The starting design is a 119-residue nanobody, modelled against a bacterial winged helix-turn-helix transcriptional regulator. It reaches from the target's helices across its strands to a proline-rich loop.

Target sequence: METLEGKWKFAIIYELLKKDCFRFKELERQIEGITPRMLIKELKALEKSDIISRKQYPTIPPKVEYALTKHGATLQPIMNVMHDWGKLHLDRKKKK

Starting design: EVQLVESGGGVVQPGGSLRLSCAASGFILSDDAGYWYRQAAGIERELIASIEDDGGTRYVDSVKGRFTISRDNSENTMYLQMNSLRAEDTGLYYCATVVLTEYSEETVWGQGTLVTVSS

Predicted complex (target, then binder):
Amino acid sequence: METLEGKWKFAIIYELLKKDCFRFKELERQIEGITPRMLIKELKALEKSDIISRKQYPTIPPKVEYALTKHGATLQPIMNVMHDWGKLHLDRKKKK
Amino acid sequence: EVQLVESGGGVVQPGGSLRLSCAASGFILSDDAGYWYRQAAGIERELIASIEDDGGTRYVDSVKGRFTISRDNSENTMYLQMNSLRAEDTGLYYCATVVLTEYSEETVWGQGTLVTVSS
Repeated sequence: METLEGKWKFAIIYELLKKDCFRFKELERQIEGITPRMLIKELKALEKSDIISRKQYPTIPPKVEYALTKHGATLQPIMNVMHDWGKLHLDRKKKK
Repeated sequence: EVQLVESGGGVVQPGGSLRLSCAASGFILSDDAGYWYRQAAGIERELIASIEDDGGTRYVDSVKGRFTISRDNSENTMYLQMNSLRAEDTGLYYCATVVLTEYSEETVWGQGTLVTVSS
């Protein structure tokens, strides 16, 4: 679980499961409360673990997109279960 | 501060050669892809060559076989060797990359170096 340790890794993976790719500022916008510094740190760690890929494109200006690797995409079932459990957990907190 | 500085432009005759340099400071050039673009008068800036972090290279058809992109990691410098130059190669040549700094993801451009191919 060291590979997935950190407050923001699951949030990033969850967003990347929603669509094929994101640019840096799109991810920053989608993940409430994350700072650019935190996002950079987490993206570097996820890339090092082969969970995401950083794809470079020679557009004008050049651009970079982030996506799940094939390996990273195998986390889909785990993320689904965690998401569903998180909803159930939040519903219990609301009833208290 | 991250920076790219081009040099090596000049005036050459058709069929001549030039070698452009792109020196990086404030980041490690080999960690990312590097690109050469050119912009002729009245035309949009266009990609001409790229080199990936693993050393793989790509070229547009108009320069393939004549231009060679390379990188010297010990000098933190990227190069464009331009051979068999033609009049249509005249323009401003820019190097570029996207760097993931500690604080931001930044597109870095050089200032441009002018290449003039004239008879």

All structures here are computed, and every verdict on binding is a prediction drawn from a modelled interface, not a measurement. Numbering runs sequentially along each chain and follows no antibody scheme.

From the binder's CDR3 loop, L100 nestles against target F24, I40 and K44, while V98 rests on target P62 and V64. Binder E102 forms a salt bridge with target R37, and binder E105 hydrogen-bonds to target Y66. In CDR1, D32 pairs with target R54. Binder Y35 joins framework residues Y37, L47 and W109 around the target's P58 to P62 loop.

What does A96R do at the base of the binder's CDR3?

Prediction: It destabilizes the complex, so the start remains the working design. The alanine only grazes target P62, and with arginine the binder cannot be placed reliably. There may be no room for a long, charged side chain beside this loop.

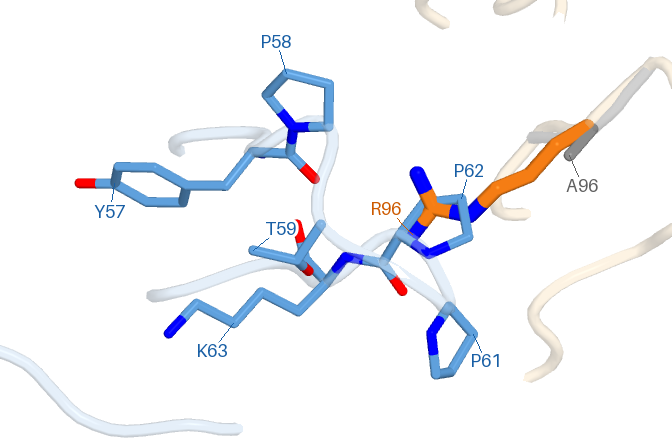
A96R is laid onto the earlier design's pose, with the old side chain gray, the new one orange and target residues, including P58, P61 and P62, blue. Here and below, any dashes link polar atoms that lie close in one sampled model; the text counts only contacts that most of the models share.

What if CDR3 takes two conservative swaps, V98I and L100V?

Prediction: The pair is expected to destabilize the complex. Isoleucine adds bulk where valine meets target P62 and V64, while the shorter side chain at 100 may fall short of target F24, I40 and K44. No dependable pose emerges, and either swap could be responsible.

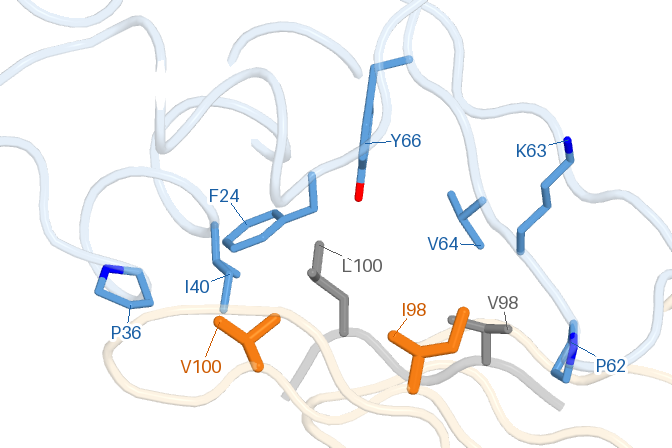
V98I and L100V are shown with target F24, I40, P62 and V64.

How does V98W fare alongside the same L100V?

Prediction: This variant also destabilizes the modelled complex, and its pose is uncertain. Tryptophan may be too large for valine's place on target P62 and V64, although the shared L100V could account for both results.

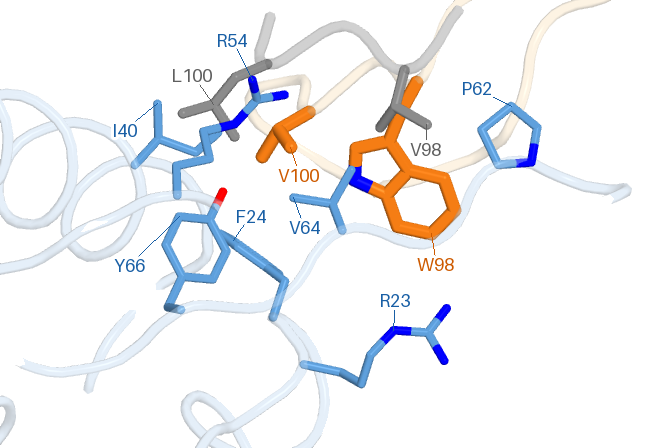
V98W and L100V appear near target F24, I40, R54, P62 and V64.

What happens when Y103D replaces a CDR3 ring with a small acid?

Prediction: The swap stabilizes the complex and enters the working design. Both side chains merely brush target P36, R37 and I40, so direct contacts do not explain the gain. A negative charge may simply suit the neighborhood of the target's positive R37. Elsewhere, binder E105 picks up packing against target V64, and binder V98 loses a backbone hydrogen bond to target R54.

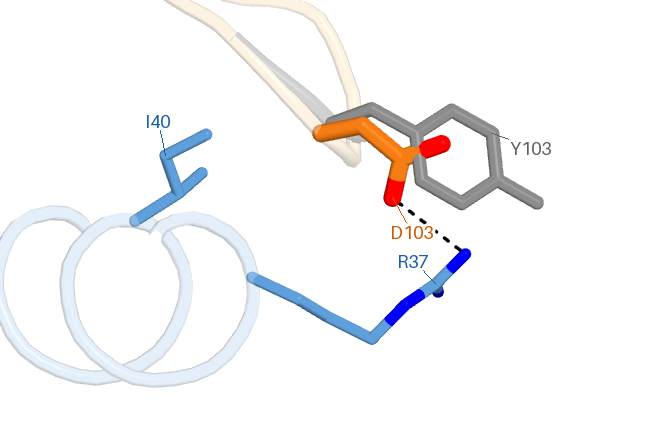
Y103D is shown beside target R37 and I40.

What comes of adjacent tyrosines in CDR3, T97Y and V98Y?

Prediction: They strongly destabilize the complex. In the working design, binder T97 and the backbone of V98 hydrogen-bond to target Q56, and the valine lies against target Q56, P62 and V64. The variant has no convincing pose, perhaps because the rings keep CDR3 from approaching the target's strands.

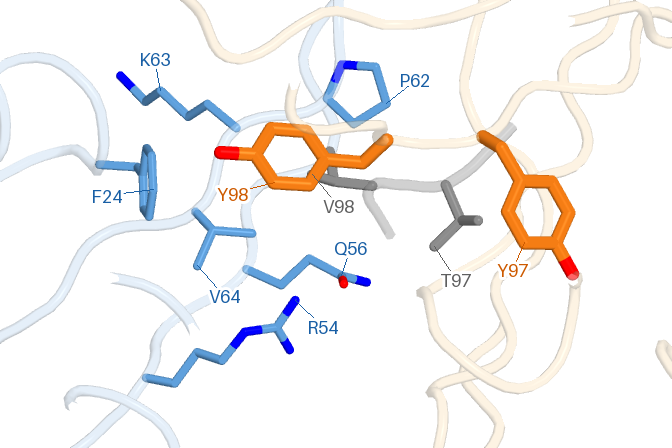
T97Y and V98Y are drawn with target R54, Q56, P62 and V64.

And V98Y together with V99D and T107L, all in CDR3?

Prediction: Again, a large destabilization is expected. Binder V99 has only glancing contact with target R54, as does binder T107 with target P61 and P62. No reliable pose remains after the swaps. Replacing the closely packed V98 is a plausible cause, but it is not tested alone.

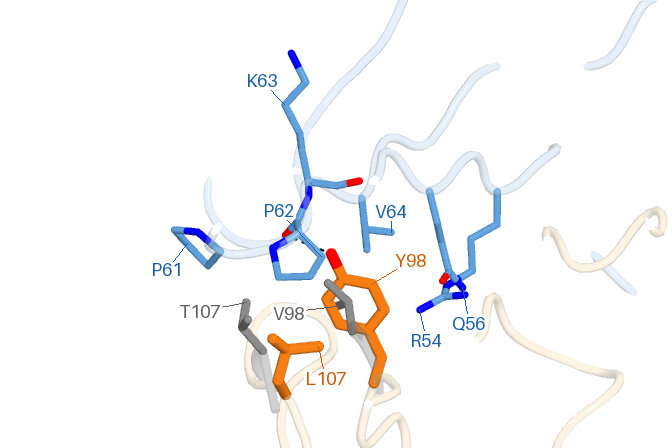
V98Y and T107L appear with target Q56, P61, P62 and V64.

What is the effect of shortening a CDR3 acid with E102D?

Prediction: Stability is essentially unchanged, and the working design keeps E102. The glutamate's salt bridge to target R37 gives way to one between aspartate and target K44. With both positive residues on this helix, the exchange appears to be an even trade.

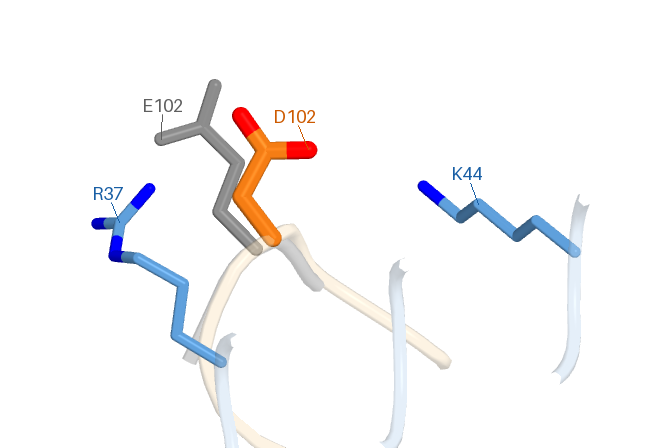
E102D is shown with target R37 and K44.

How does the complex respond to L100Y and T107S in CDR3?

Prediction: It is destabilized. Tyrosine keeps leucine's contacts with target F24, I40 and K44, adds packing against target R54, and hydrogen-bonds to target R54 and Y66. Serine, like threonine, only skims target P61 and P62. The richer contacts do not explain the loss, though burying a polar hydroxyl may cost more than its bonds return.

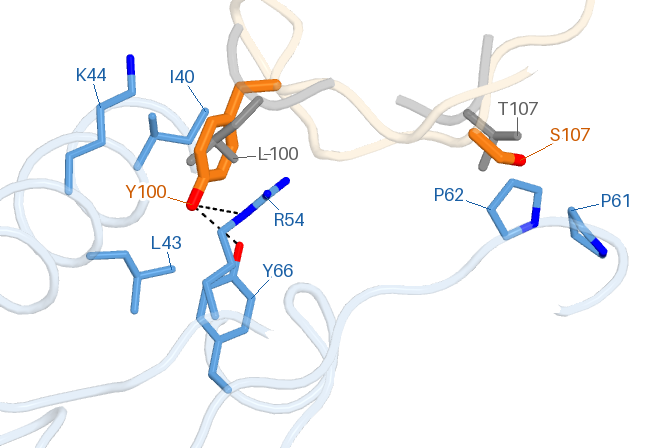
L100Y and T107S are drawn with target I40, K44, R54, P62 and Y66.

What about three aromatics in CDR3, L100W, T101Y and E105F?

Prediction: Together they sharply destabilize the complex, leaving no trustworthy pose. Binder T101 is peripheral, but tryptophan may overfill leucine's site on the target helices. Phenylalanine also cannot reproduce the polar contacts that E105 makes in the working design, a salt bridge to target R54 and a hydrogen bond to target Y66.

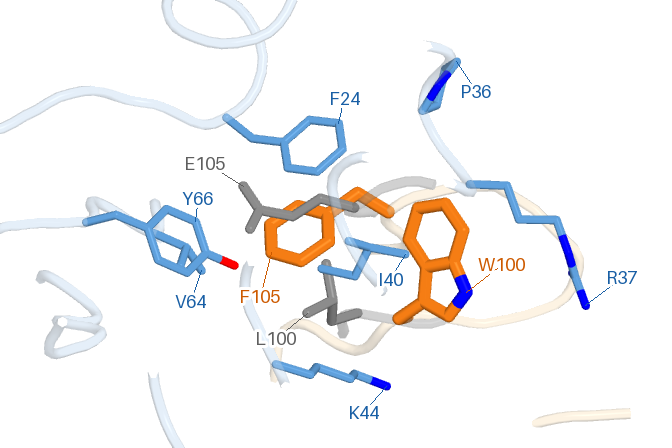
L100W and E105F appear with target F24, I40, K44 and Y66.

Suppose D32Q in CDR1 accompanies L100W and S104F in CDR3?

Prediction: This combination greatly destabilizes the modelled complex. Glutamine lacks the charge that pairs with target R54, while large rings replace both the packed leucine and a serine that scarcely reaches target I40. The binder's placement becomes uncertain, and the three effects cannot be separated.

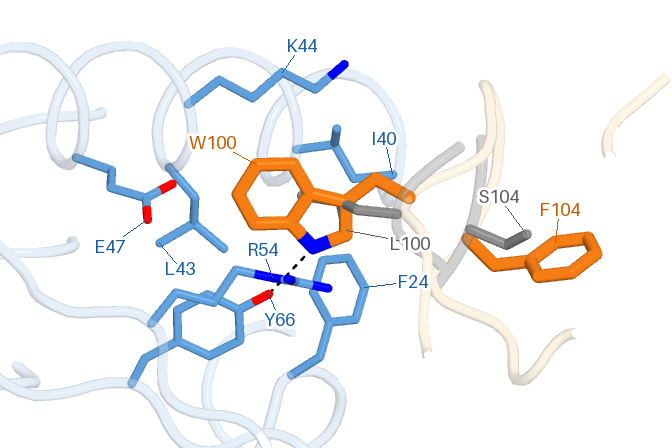
L100W and S104F are shown with target F24, I40, K44 and R54.

What does S104G do by itself in CDR3?

Prediction: It severely destabilizes the complex, and no clear pose survives. Serine's faint contact with target I40 hardly accounts for that. Glycine allows many more backbone conformations, so the serine may help hold CDR3 in the shape that presents its neighbors to the target.

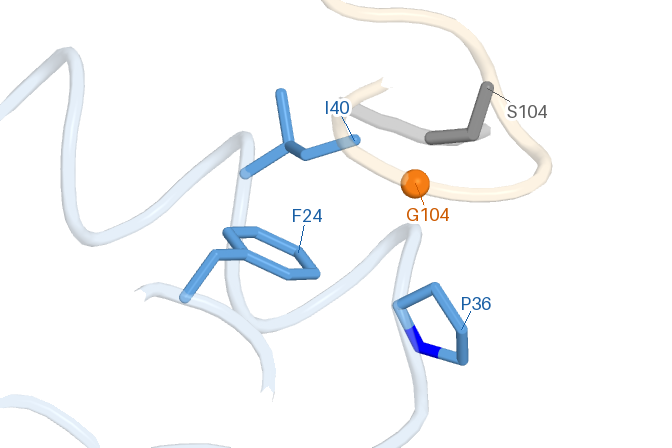
S104G is drawn near target F24, P36 and I40.

How do A33S in CDR1 and D103Y and S104E in CDR3 work out?

Prediction: The set destabilizes the complex. Serine 33 sits more closely against target Q56 than alanine does, and binder positions 103 and 104 stay at the fringe. Hydrogen bonds even appear from binder Y35 to target Q56 and from the binder's V98 backbone to target R54. These contacts leave the loss unexplained, but undoing Y103D plausibly contributes.

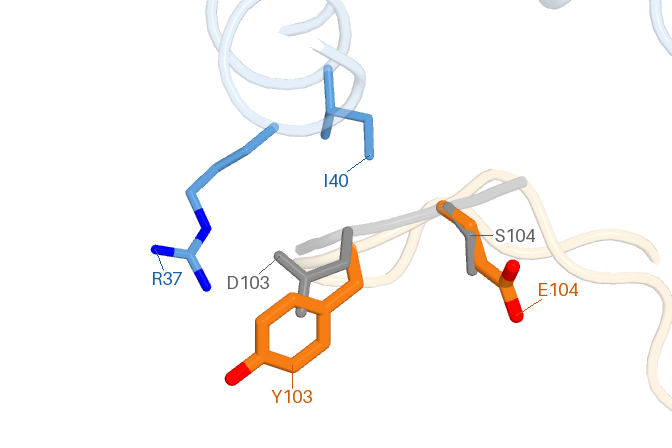
D103Y and S104E appear beside target R37 and I40.

What follows from A33G in CDR1 with V98I and T101D in CDR3?

Prediction: The complex is heavily destabilized, with no settled pose. Binder A33 makes only light contact with target Q56, as does binder T101 with target I40 and K44. A more flexible CDR1, crowding at the tightly packed position 98 or the new charge could each play a part.

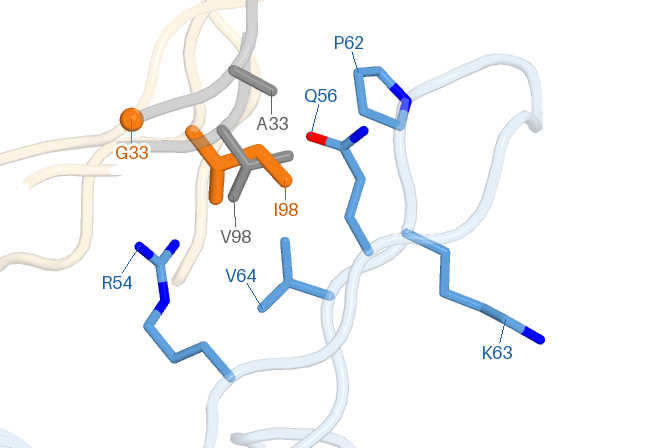
A33G and V98I are shown with target R54, Q56, P62 and V64.

What if CDR1 takes D32Y and Y35F?

Prediction: The pair stabilizes the complex, and both swaps join Y103D in the working design. Tyrosine 32 replaces the salt bridge to target R54 with packing, a common arrangement for an aromatic ring and an arginine. Phenylalanine 35 keeps target Q56, P58 and P62 and also reaches target Y57. Neither swap can be credited alone.

Elsewhere, binder E102 gains packing against target R37. The predicted improvement comes even though binder D53 approaches the like-charged target E47, binder V98 loses its packing with target Q56, and binder E105 gives up target R54 and V64.

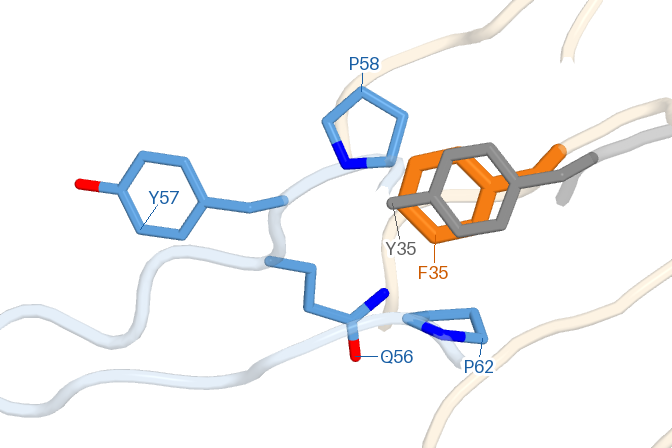
Y35F is drawn with target Q56, Y57, P58 and P62.

Where do A33I and F35Y, both in CDR1, take the design?

Prediction: They destabilize the complex and are not kept. Isoleucine meets target Q56 as alanine does, but the restored tyrosine loses target Y57 and P58. New packing of binder R45 and W109 against target I60, and of binder T107 against target P62, apparently does not compensate. The bulkier residue at 33 may shift how CDR1 sits.

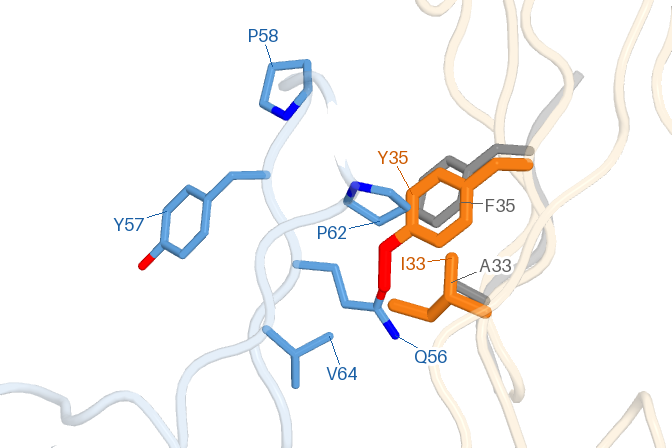
A33I and F35Y appear with target Q56, Y57, P58 and P62.

And F35Y with G34A in CDR1 and E102D in CDR3?

Prediction: This variant stabilizes the complex and becomes the working design. Here tyrosine keeps all of phenylalanine's packing and hydrogen-bonds to both the backbone and side chain of target Q56. Alanine 34 hardly meets that glutamine but may stiffen CDR1. Binder D102 loses the salt bridge to target R37, binder V98 regains packing with target Q56, and binder D53 is no longer close to target E47. No swap is isolated, but the value of tyrosine at 35 seems to depend on its neighbors.

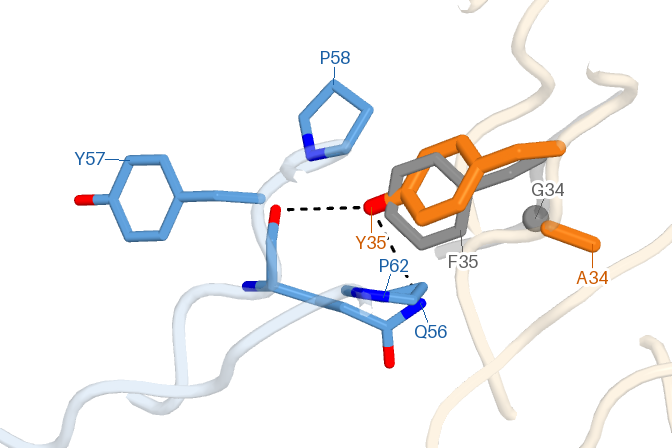
G34A and F35Y are shown with target Q56, Y57, P58 and P62.

What happens when D102M and E105V make two CDR3 acids hydrophobic?

Prediction: The swaps destabilize the complex, so the working design stands. Methionine lies against target R37, and valine retains target F24 and V64 but cannot hydrogen-bond to target Y66. Binder V98 gains contact with target K63, and binder T107 with target P62, yet binder Y35 loses its hold on target Q56. The added contacts seem a poor exchange for the lost hydrogen bonds.

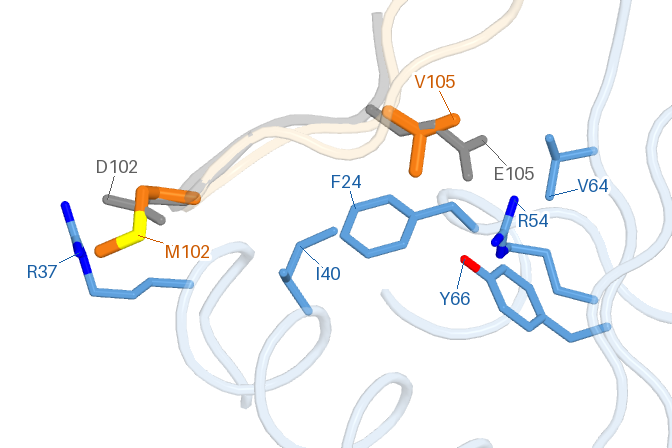
D102M and E105V are drawn with target F24, R37, V64 and Y66.

The best design overall carries D32Y, G34A, E102D and Y103D, with position 35 back at its original tyrosine. It is predicted to form a far more stable complex than the start, with moderate confidence in the modelled interface.

Final design: EVQLVESGGGVVQPGGSLRLSCAASGFILSDYAAYWYRQAAGIERELIASIEDDGGTRYVDSVKGRFTISRDNSENTMYLQMNSLRAEDTGLYYCATVVLTDDSEETVWGQGTLVTVSS

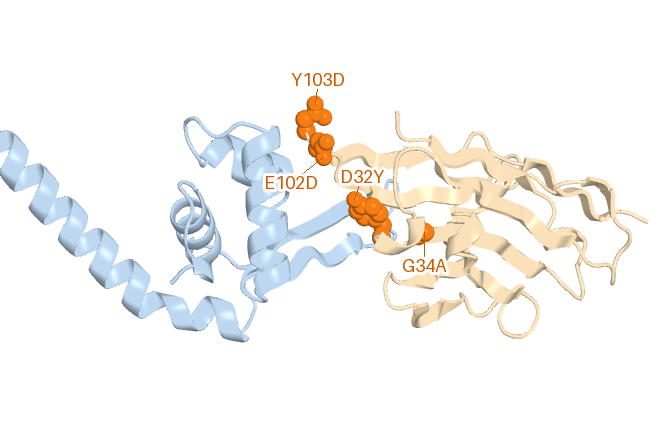
The whole final complex is shown with the target pale blue, the binder pale orange and the side chains that differ from the start as orange spheres.

So what does this target want? The predictions favor a binder that surrounds the target's P58 to P62 loop with rings, supplied here by Y35 and the unvaried framework residues Y37 and W109. Target Q56 is the polar hub, hydrogen-bonding to binder Y35 and T97 and the backbones of A33 and V98. The best design keeps alanines at 33 and 34 and lays a tyrosine from position 32 against target R54.

In CDR3, the predictions favor a compact valine at 98 against the target's strands and a leucine at 100 against target F24, I40 and K44. They also favor an acid near target R37, whose salt bridge partner in the final model is binder D103, along with serine at 104 and a glutamate at 105 that reaches target Y66.

The clearest thing to avoid is glycine at binder position 104. Arginine at 96 is also disfavored on its own. Every variant that enlarges V98, resizes L100 or makes E105 hydrophobic is predicted to destabilize the complex, although those swaps always come with others.